# A minibinder for a spirochete hemerythrin family protein

The target is a hemerythrin family protein from Spirochaetales, and the sequence used here may be just one domain of it.

Target sequence: MESEDLVKWEDRYSVGIQLMDDQHKELIRLTNELYKSCLASDEAARAYFTTTIKATVDYVKYHFAAEEKLLENIKYPDIGNHKKWHESFVKQVLEDAQNFEDGKKFVPNTFVRFLKDWILSHIAVEDQNYALYIQNLKKQGVLAETIGM

The starting design is a helical minibinder of 76 residues: MEFTEEEKRLGREAVRRLASEDDDLFDKAFRLYRAFNYGEDEEEAREILESLTPEERELARLAVIDMRVRYLEAIQ

Predicted structure:
Amino acid sequence: MESEDLVKWEDRYSVGIQLMDDQHKELIRLTNELYKSCLASDEAARAYFTTTIKATVDYVKYHFAAEEKLLENIKYPDIGNHKKWHESFVKQVLEDAQNFEDGKKFVPNTFVRFLKDWILSHIAVEDQNYALYIQNLKKQGVLAETIGM
Amino acid sequence: MEFTEEEKRLGREAVRRLASEDDDLFDKAFRLYRAFNYGEDEEEAREILESLTPEERELARLAVIDMRVRYLEAIQ
């Protein structure tokens, strides 16, 4: 039986930029797919988890690059701190994925919980800081052409 | 568990200081946070703590508080 999603999109996650909201929704979708893949114990489920973790890591990198480009374009003052959170997360996820591939210690359920919690806290807390900055730029009439949706 | 406003402020300051000045300690604090929050890699966490000076350990402790505060805000 197909299990329930671990996390669902909520309106409070919106940062007011459709491209970023769409990418955040895709991160949530991939997280849910990872969760579902670790509930089964057969060989097909393990193969699907392996494929999905690689796809998730690739999409995280893609999303962070797109987000950082947006923040550069709008001259977000706190971009250095934002990038450090991105870099540290990617480093740890890559280390975890490497441990999985090497047959070292790796607990799929714990990894998925970590991934979900980090993504939600980043979107709901850290990303909201740049969402506020963007709202202020929109009030000043600066922004729509710069972020090229 | 709740944190005082002073603990929250000191945690934010510690994380921001580490993010700008000490990538290695930031990453170690992040690993310590994961051990605390998820029970992951307790042996690695012990090794990290043993490698830190008392000053580094206090900064890491404060950074972990900030990471925990962010987690709690997200799940509410």
């Amino acid at each position: 039986m197909e299990s329930e999603d671990l996390v669902k999109w909520e309106d409070r996650y919106s940062v007011g930029i459709q491209l970023m909201d769409d990418q955040h929704k895709e991160l949530i979708r991939l997280t849910n797919e990872l969760y579902k893949s670790c509930l089964a114990s057969d060989e097909a489920a393990r193969a699907y988890f392996t494929t999905t973790i690689k796809a998730t890591v690739d999409y995280v990198k893609y999303h962070f690059a797109a987000e950082e480009k947006l923040l550069e374009n709008i001259k977000y003052p706190d971009i250095g701190n934002h990038k450090k959170w991105h870099e540290s997360f990617v480093k740890q996820v890559l280390e975890d994925a490497q441990n999985f591939e090497d047959g070292k210690k790796f607990v799929p359920n714990t990894f998925v919980r970590f991934l979900k919690d980090w993504i939600l806290s980043h979107i709901a807390v850290e990303d909201q800081n740049y969402a506020l900055y963007i709202q202020n730029l929109k009030k000043q009439g600066v922004l729509a052409e710069t972020i090229g949706m | 568990m709740e944190f005082t406003e002073e603990e929250k402020r000191l945690g934010r300051e510690a994380v921001r200081r580490l993010a700008s000045e000490d990538d290695d300690l930031f990453d170690k604090a992040f690993r310590l946070y994961r051990a605390f929050n998820y029970g992951e890699d307790e042996e690695e966490a012990r090794e990290i703590l043993e490698s830190l000076t008392p000053e580094e350990r206090e900064l890491a402790r404060l950074a972990v508080i900030d990471m925990r505060v962010r987690y709690l805000e997200a799940i509410q």

The site is mostly helical. The target's W85, F89, F114 and W118 offer aromatic surface, surrounded by charged residues such as D78, K84, K91, E95, D96, D117 and E126. The binder meets it with helices 1, 2 and 4 and a loop following helix 2.

All structures and binding effects described here are inferred by computation, and none is an experimental observation. Each round mutates the binder and compares the variant with the reference, the best design up to that point.

## Helix 4, helix 2 and helix 1 against the polar rim

Round 1 makes I75N, which is likely to be strongly detrimental to binding relative to the reference. The binder's I75, on helix 4, has no lasting contact with the target, yet the asparagine variant yields no reliable model of the complex. The contacts do not explain such a large effect, and the starting design remains the reference.

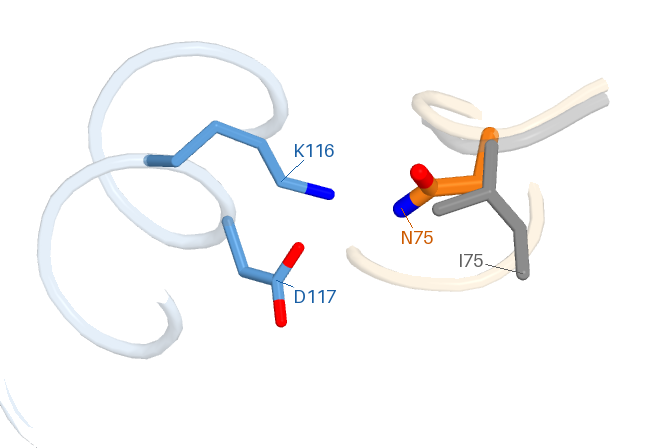
I75N near target K116 and D117, with the old side chain in gray, the new one in orange and target residues in blue. In every panel, a dashed line is a polar contact in that particular model; a bond that most other predictions lack is treated as absent in the text.

Round 2 compares R31K with the reference, and predicted binding is about equivalent. On helix 2, the arginine rests against target Q92 and forms salt bridges with target E95 and D96. Lysine keeps the Q92 and E95 contacts but misses D96, which suggests that this bridge is dispensable while a positive charge remains. The reference keeps R31.

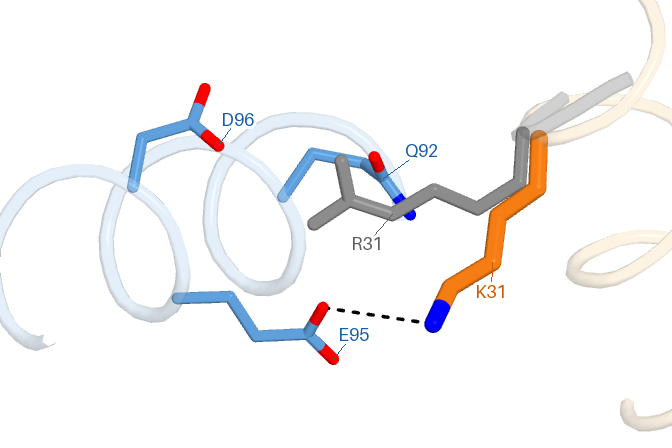
R31K with target Q92, E95 and D96.

With R16E in place in round 3, the binder plausibly binds less well in the model. Its R16, on helix 1, pairs with D78 in a target loop, whereas glutamate finds no regular partner. Reversing the charge probably costs a useful attraction, and the mutation is dropped.

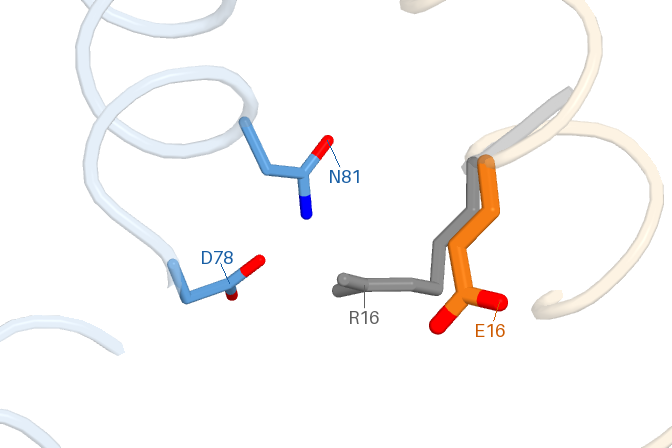
R16E with target D78 and N81.

In round 4, the computed effect of Y38R is highly unfavorable. The helix 2 tyrosine lies against target R113, F114 and D117 and hydrogen bonds to D117. With arginine, the binder cannot be placed on the target with confidence. A flexible, charged chain may be a poor substitute for a ring that supplies both a flat surface and a hydroxyl, so Y38 stays.

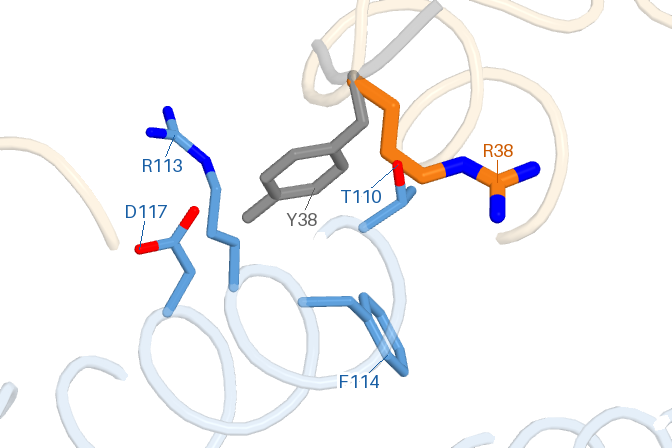
Y38R with target T110, R113, F114 and D117.

## The loop after helix 2

Round 5 sets E40D against the reference, and neither is predicted to be the better binder. This loop residue touches target T110 as either glutamate or aspartate. Shortening the side chain preserves both charge and contact, which may be why it matters so little. E40 is retained.

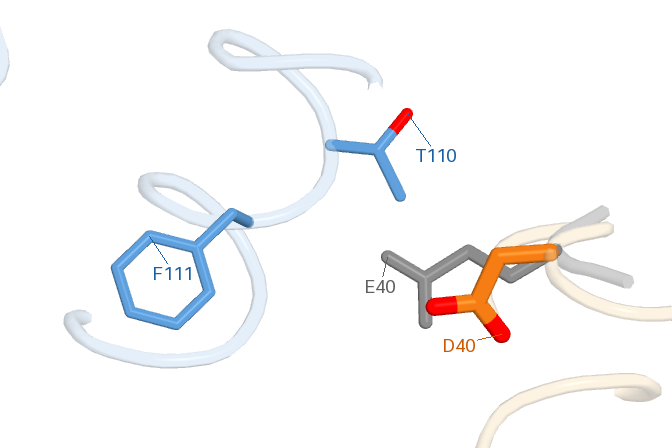
E40D with target T110 and F111.

## Around target W85 and D78

In round 6, R70D is expected to be very harmful to binding. The binder's R70, on helix 4, lays its long side chain against target W85 and forms a salt bridge with target E126. The aspartate variant has no dependable bound arrangement. It presumably loses both the reach and the complementary charge, and it is discarded.

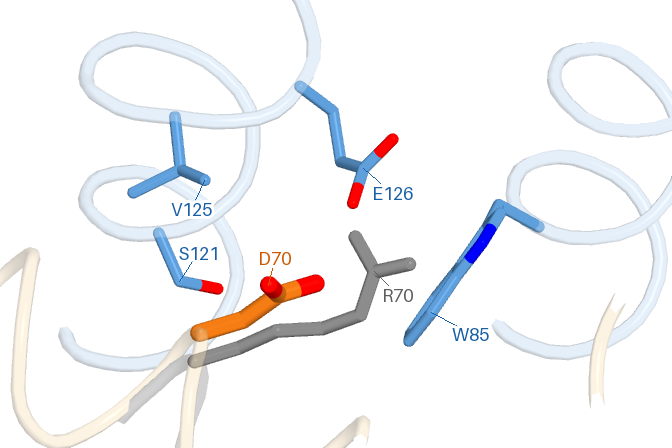
R70D with target W85, S121, V125 and E126.

Round 7 weighs V15T against the reference, and predicted binding is stronger. Valine and threonine both sit against target W85 from helix 1. Threonine has nearly the same branched shape, with a hydroxyl replacing a methyl group, but no new hydrogen bond to the target appears, so the contacts leave the gain unexplained. V15T enters the reference.

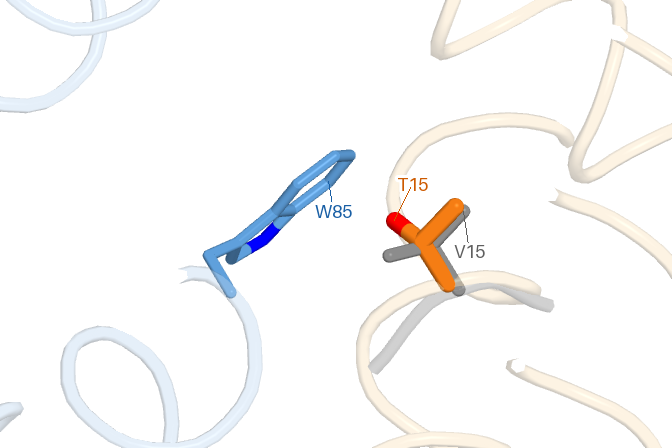
V15T with target W85.

With R70F in round 8, the modelled binder plausibly holds the target far less well. In place of the arginine's contacts with target W85 and E126, there is no trustworthy complex at all. Phenylalanine could in principle stack on tryptophan, but it cannot pair with glutamate. Together with R70D, this suggests that the position needs length and positive charge. R70 stays.

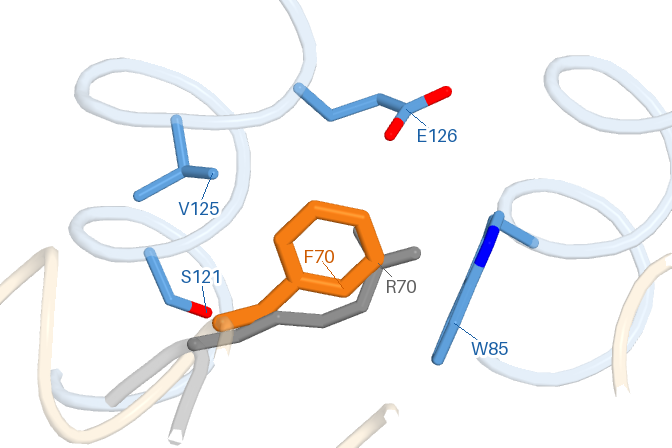
R70F with target W85, S121, V125 and E126.

In round 9, R16K has essentially no computed effect. Lysine forms the salt bridge with target D78 just as arginine does, so the charge appears to matter more than the shape of the group carrying it. The reference keeps R16.

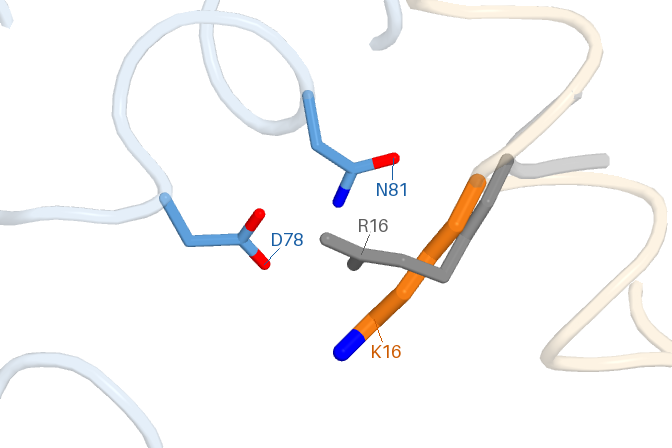
R16K with target D78 and N81.

Round 10 pits R16L against the reference, and the reference is the better predicted binder by a wide margin. Leucine touches target N81 but gives up the D78 salt bridge. Elsewhere, binder R70 gains contact with target V125, while binder R31 comes close to the like-charged target K91. Both substitutions that remove the positive charge at position 16 fare worse, pointing to the D78 pairing as the useful feature. R16L is set aside.

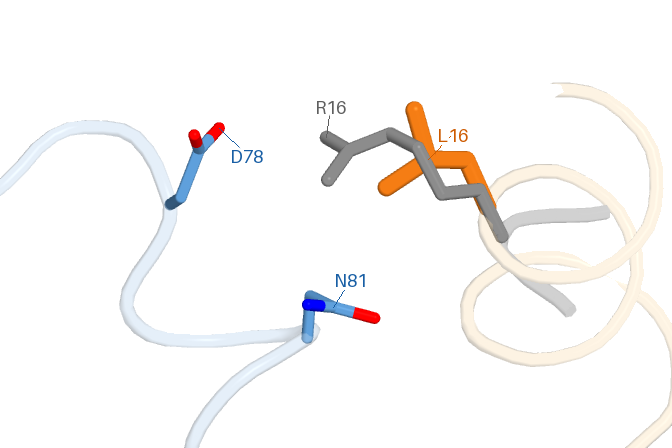
R16L with target D78 and N81.

## The start of helix 2 and the end of helix 4

In round 11, D27F is likely to be severely detrimental to binding. The binder's D27, on helix 2, forms salt bridges with target K84 and K91 and a hydrogen bond with target S88. Phenylalanine replaces these with packing against target S88, K91, Q92 and E95. Binder E40 picks up target V107, but binder R34 loses its hydrogen bond to target Q92. Bulk seems a poor exchange for charge on this polar patch, and D27 is kept.

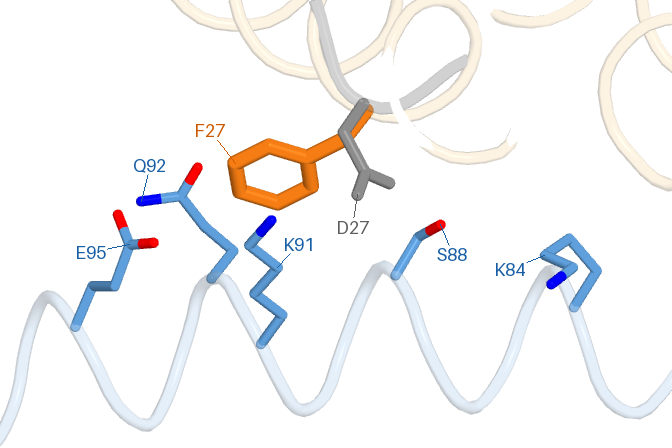
D27F with target K84, S88, K91, Q92 and E95.

Round 12 tests I75N against the reference that now carries V15T, and computed binding is stronger. Where isoleucine has no consistent partner, the asparagine amide hydrogen bonds to target K116 and D117. Binder R70 also gains contact with target V125. An amide can both accept and donate hydrogen bonds, which suits neighboring basic and acidic residues.

The same mutation fares very poorly in round 1, and the backgrounds differ only by V15T. The contacts do not account for this reversal, so the benefit may depend on context or reflect uncertainty in the prediction. I75N joins the reference.

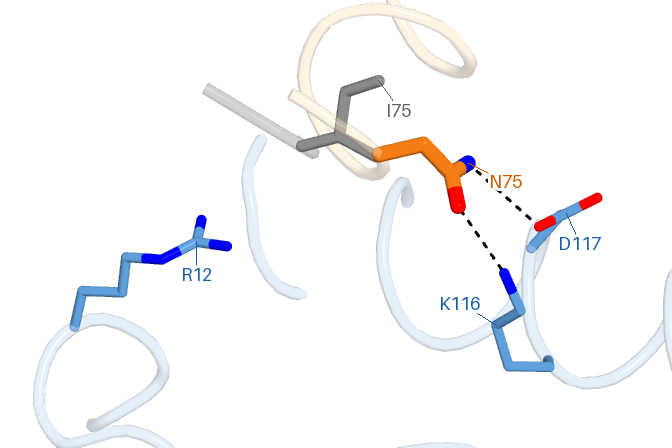
I75N with target R12, K116 and D117.

With D27N in round 13, the binder is modelled to bind much more weakly. Asparagine keeps the hydrogen bond to target S88 and rests against target K91, but the salt bridges to K84 and K91 disappear. Contacts gained elsewhere, from binder R31 to target Q92 and D96 and from binder A74 to target R12, do not compensate. Since asparagine is close to aspartate in size, the missing negative charge is the likeliest cause, consistent with D27F. D27 stays.

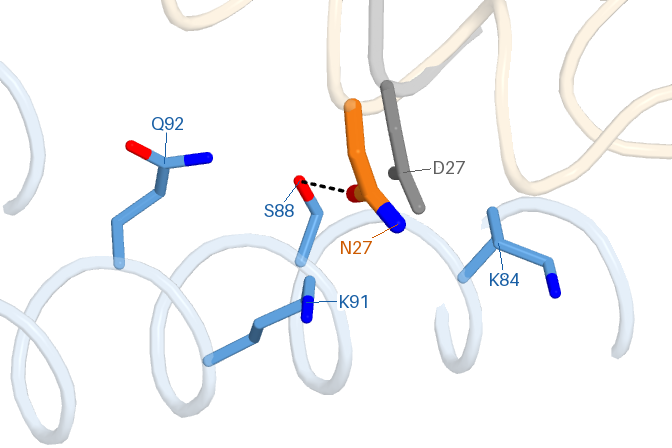
D27N with target K84, S88, K91 and Q92.

In round 14, the predicted effect of D23S is favorable. The binder's D23, early in helix 2, forms a salt bridge with target K84 but also lies near the negative charge of target E87. Serine keeps the packing and backbone hydrogen bond with K84 and exchanges the salt bridge for another hydrogen bond. It probably helps by relieving repulsion from E87 while still engaging the lysine. D23S is carried forward.

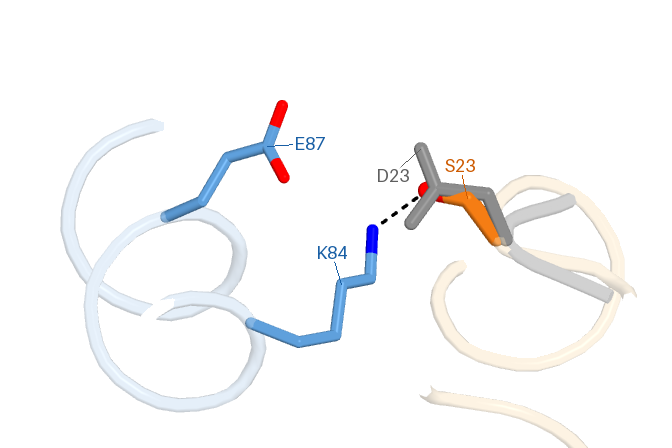
D23S with target K84 and E87.

Round 15 compares S23L with this new reference, and the reference is expected to bind far better. Leucine still touches target K84 but loses the serine's hydrogen bonding to it. Binder D27 also loses its salt bridge to K84, and binder Y38 its contact with target R113. Removing the charge at position 23 is apparently not enough, and a small polar side chain seems to be needed. S23 remains.

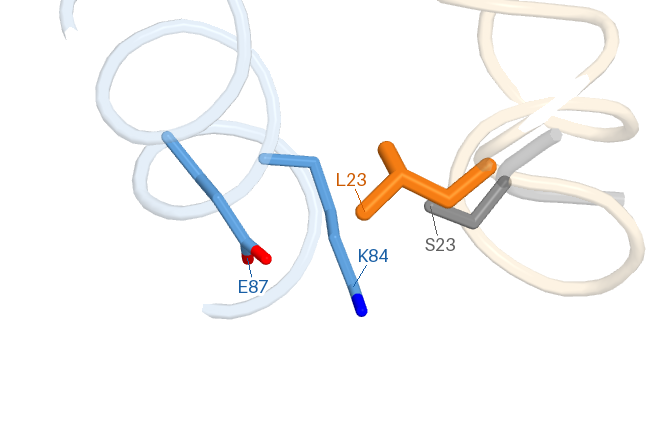
S23L with target K84 and E87.

## The region near target T110, and helix 4 beside W85

In round 16, D41S is likely to be neutral for binding. The loop residue D41 pairs with target K105 in the starting model, but only grazes it in the current reference. Serine makes no persistent contact, and there appears to be little to lose. The reference keeps D41.

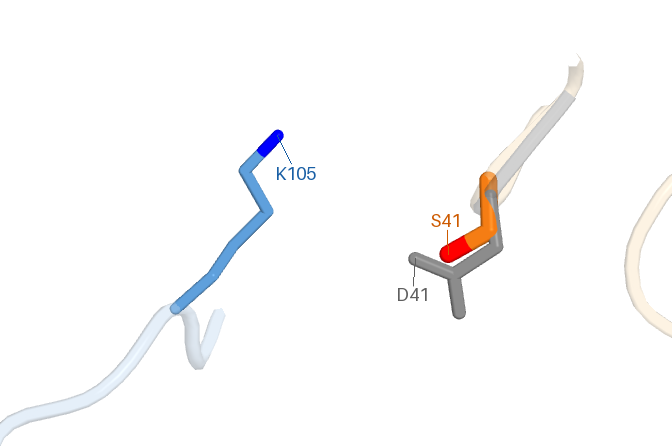
D41S with target K105.

Round 17 tests Y38R against the reference carrying V15T/D23S/I75N, and predicted binding is weaker. The tyrosine here covers target T110, R113 and F114 and hydrogen bonds to target D117. Arginine engages only T110, through packing and a hydrogen bond to its backbone. Binder E40 gains a hydrogen bond to T110 and binder A74 one to target R12, but binder N75 loses its bond to D117. The penalty is milder than in round 4, yet both results suggest that the ring and hydroxyl suit this surface better. Y38 stays.

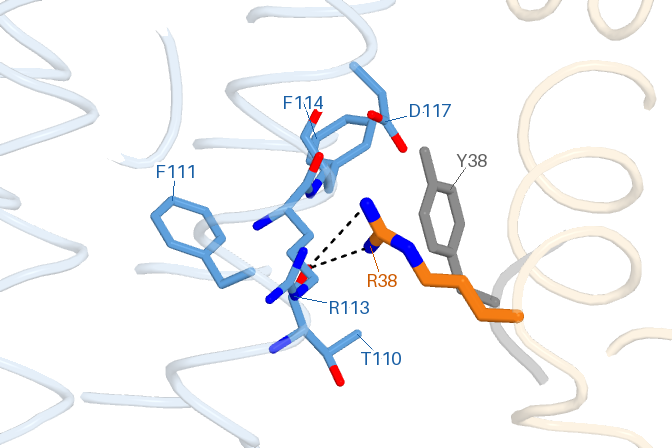
Y38R with target T110, F111, R113, F114 and D117.

With D66I in round 18, the binder plausibly binds worse in the model. The helix 4 aspartate only brushes target W85, and isoleucine makes no sustained contact. Binder R70 gains contacts with target S121 and E126, while binder F30 loses target F89 and binder R34 its hydrogen bond to target Q92. A small shift of the binder could be responsible, though position 66's own contacts explain little. D66 is retained.

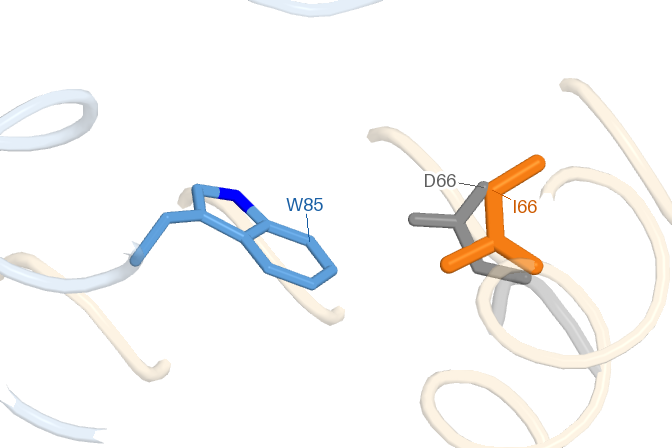
D66I with target W85.

## What the target wants from a binder

The best design overall is V15T/D23S/I75N. It is predicted to bind far better than the starting design, with a confidently modelled interface.

Final sequence: MEFTEEEKRLGREATRRLASEDSDLFDKAFRLYRAFNYGEDEEEAREILESLTPEERELARLAVIDMRVRYLEANQ

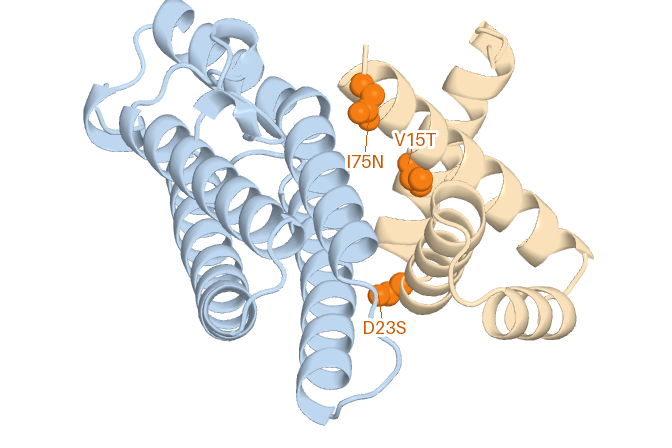
The final complex, with the target in pale blue, the binder in pale orange and side chains that differ from the start as orange spheres.

The predictions favor an aromatic center ringed by well-matched polar groups. Binder F26 lies against target K84, W85 and S88, and binder F30 reaches target F89, F114 and W118. Binder R34 links target Q92, D96 and F114, while binder M67, Y71 and A74 add packing from helix 4. These positions are never mutated, so their importance rests on modelled contacts alone.

Among the tested binder positions, the predictions favor aspartate at 27 for target K84 and K91, arginine at 70 for target W85 and E126, and arginine or lysine at 16 for target D78. Tyrosine at 38 suits target F114 and D117, and a small, neutral, polar residue at 23 suits the spot by target K84 and E87. Threonine at 15 is preferred for unclear reasons, and asparagine at 75, facing target K116 and D117, helps only in the background containing T15. Positions 31, 40 and 41 tolerate the modest changes tried.

The predictions argue against removing or reversing the charges at binder positions 16, 27 and 70, and against arginine at 38. They also disfavor hydrophobic replacements at 16, 23, 27, 66 and 70, so extra nonpolar surface appears to be a poor substitute for polar side chains around this site.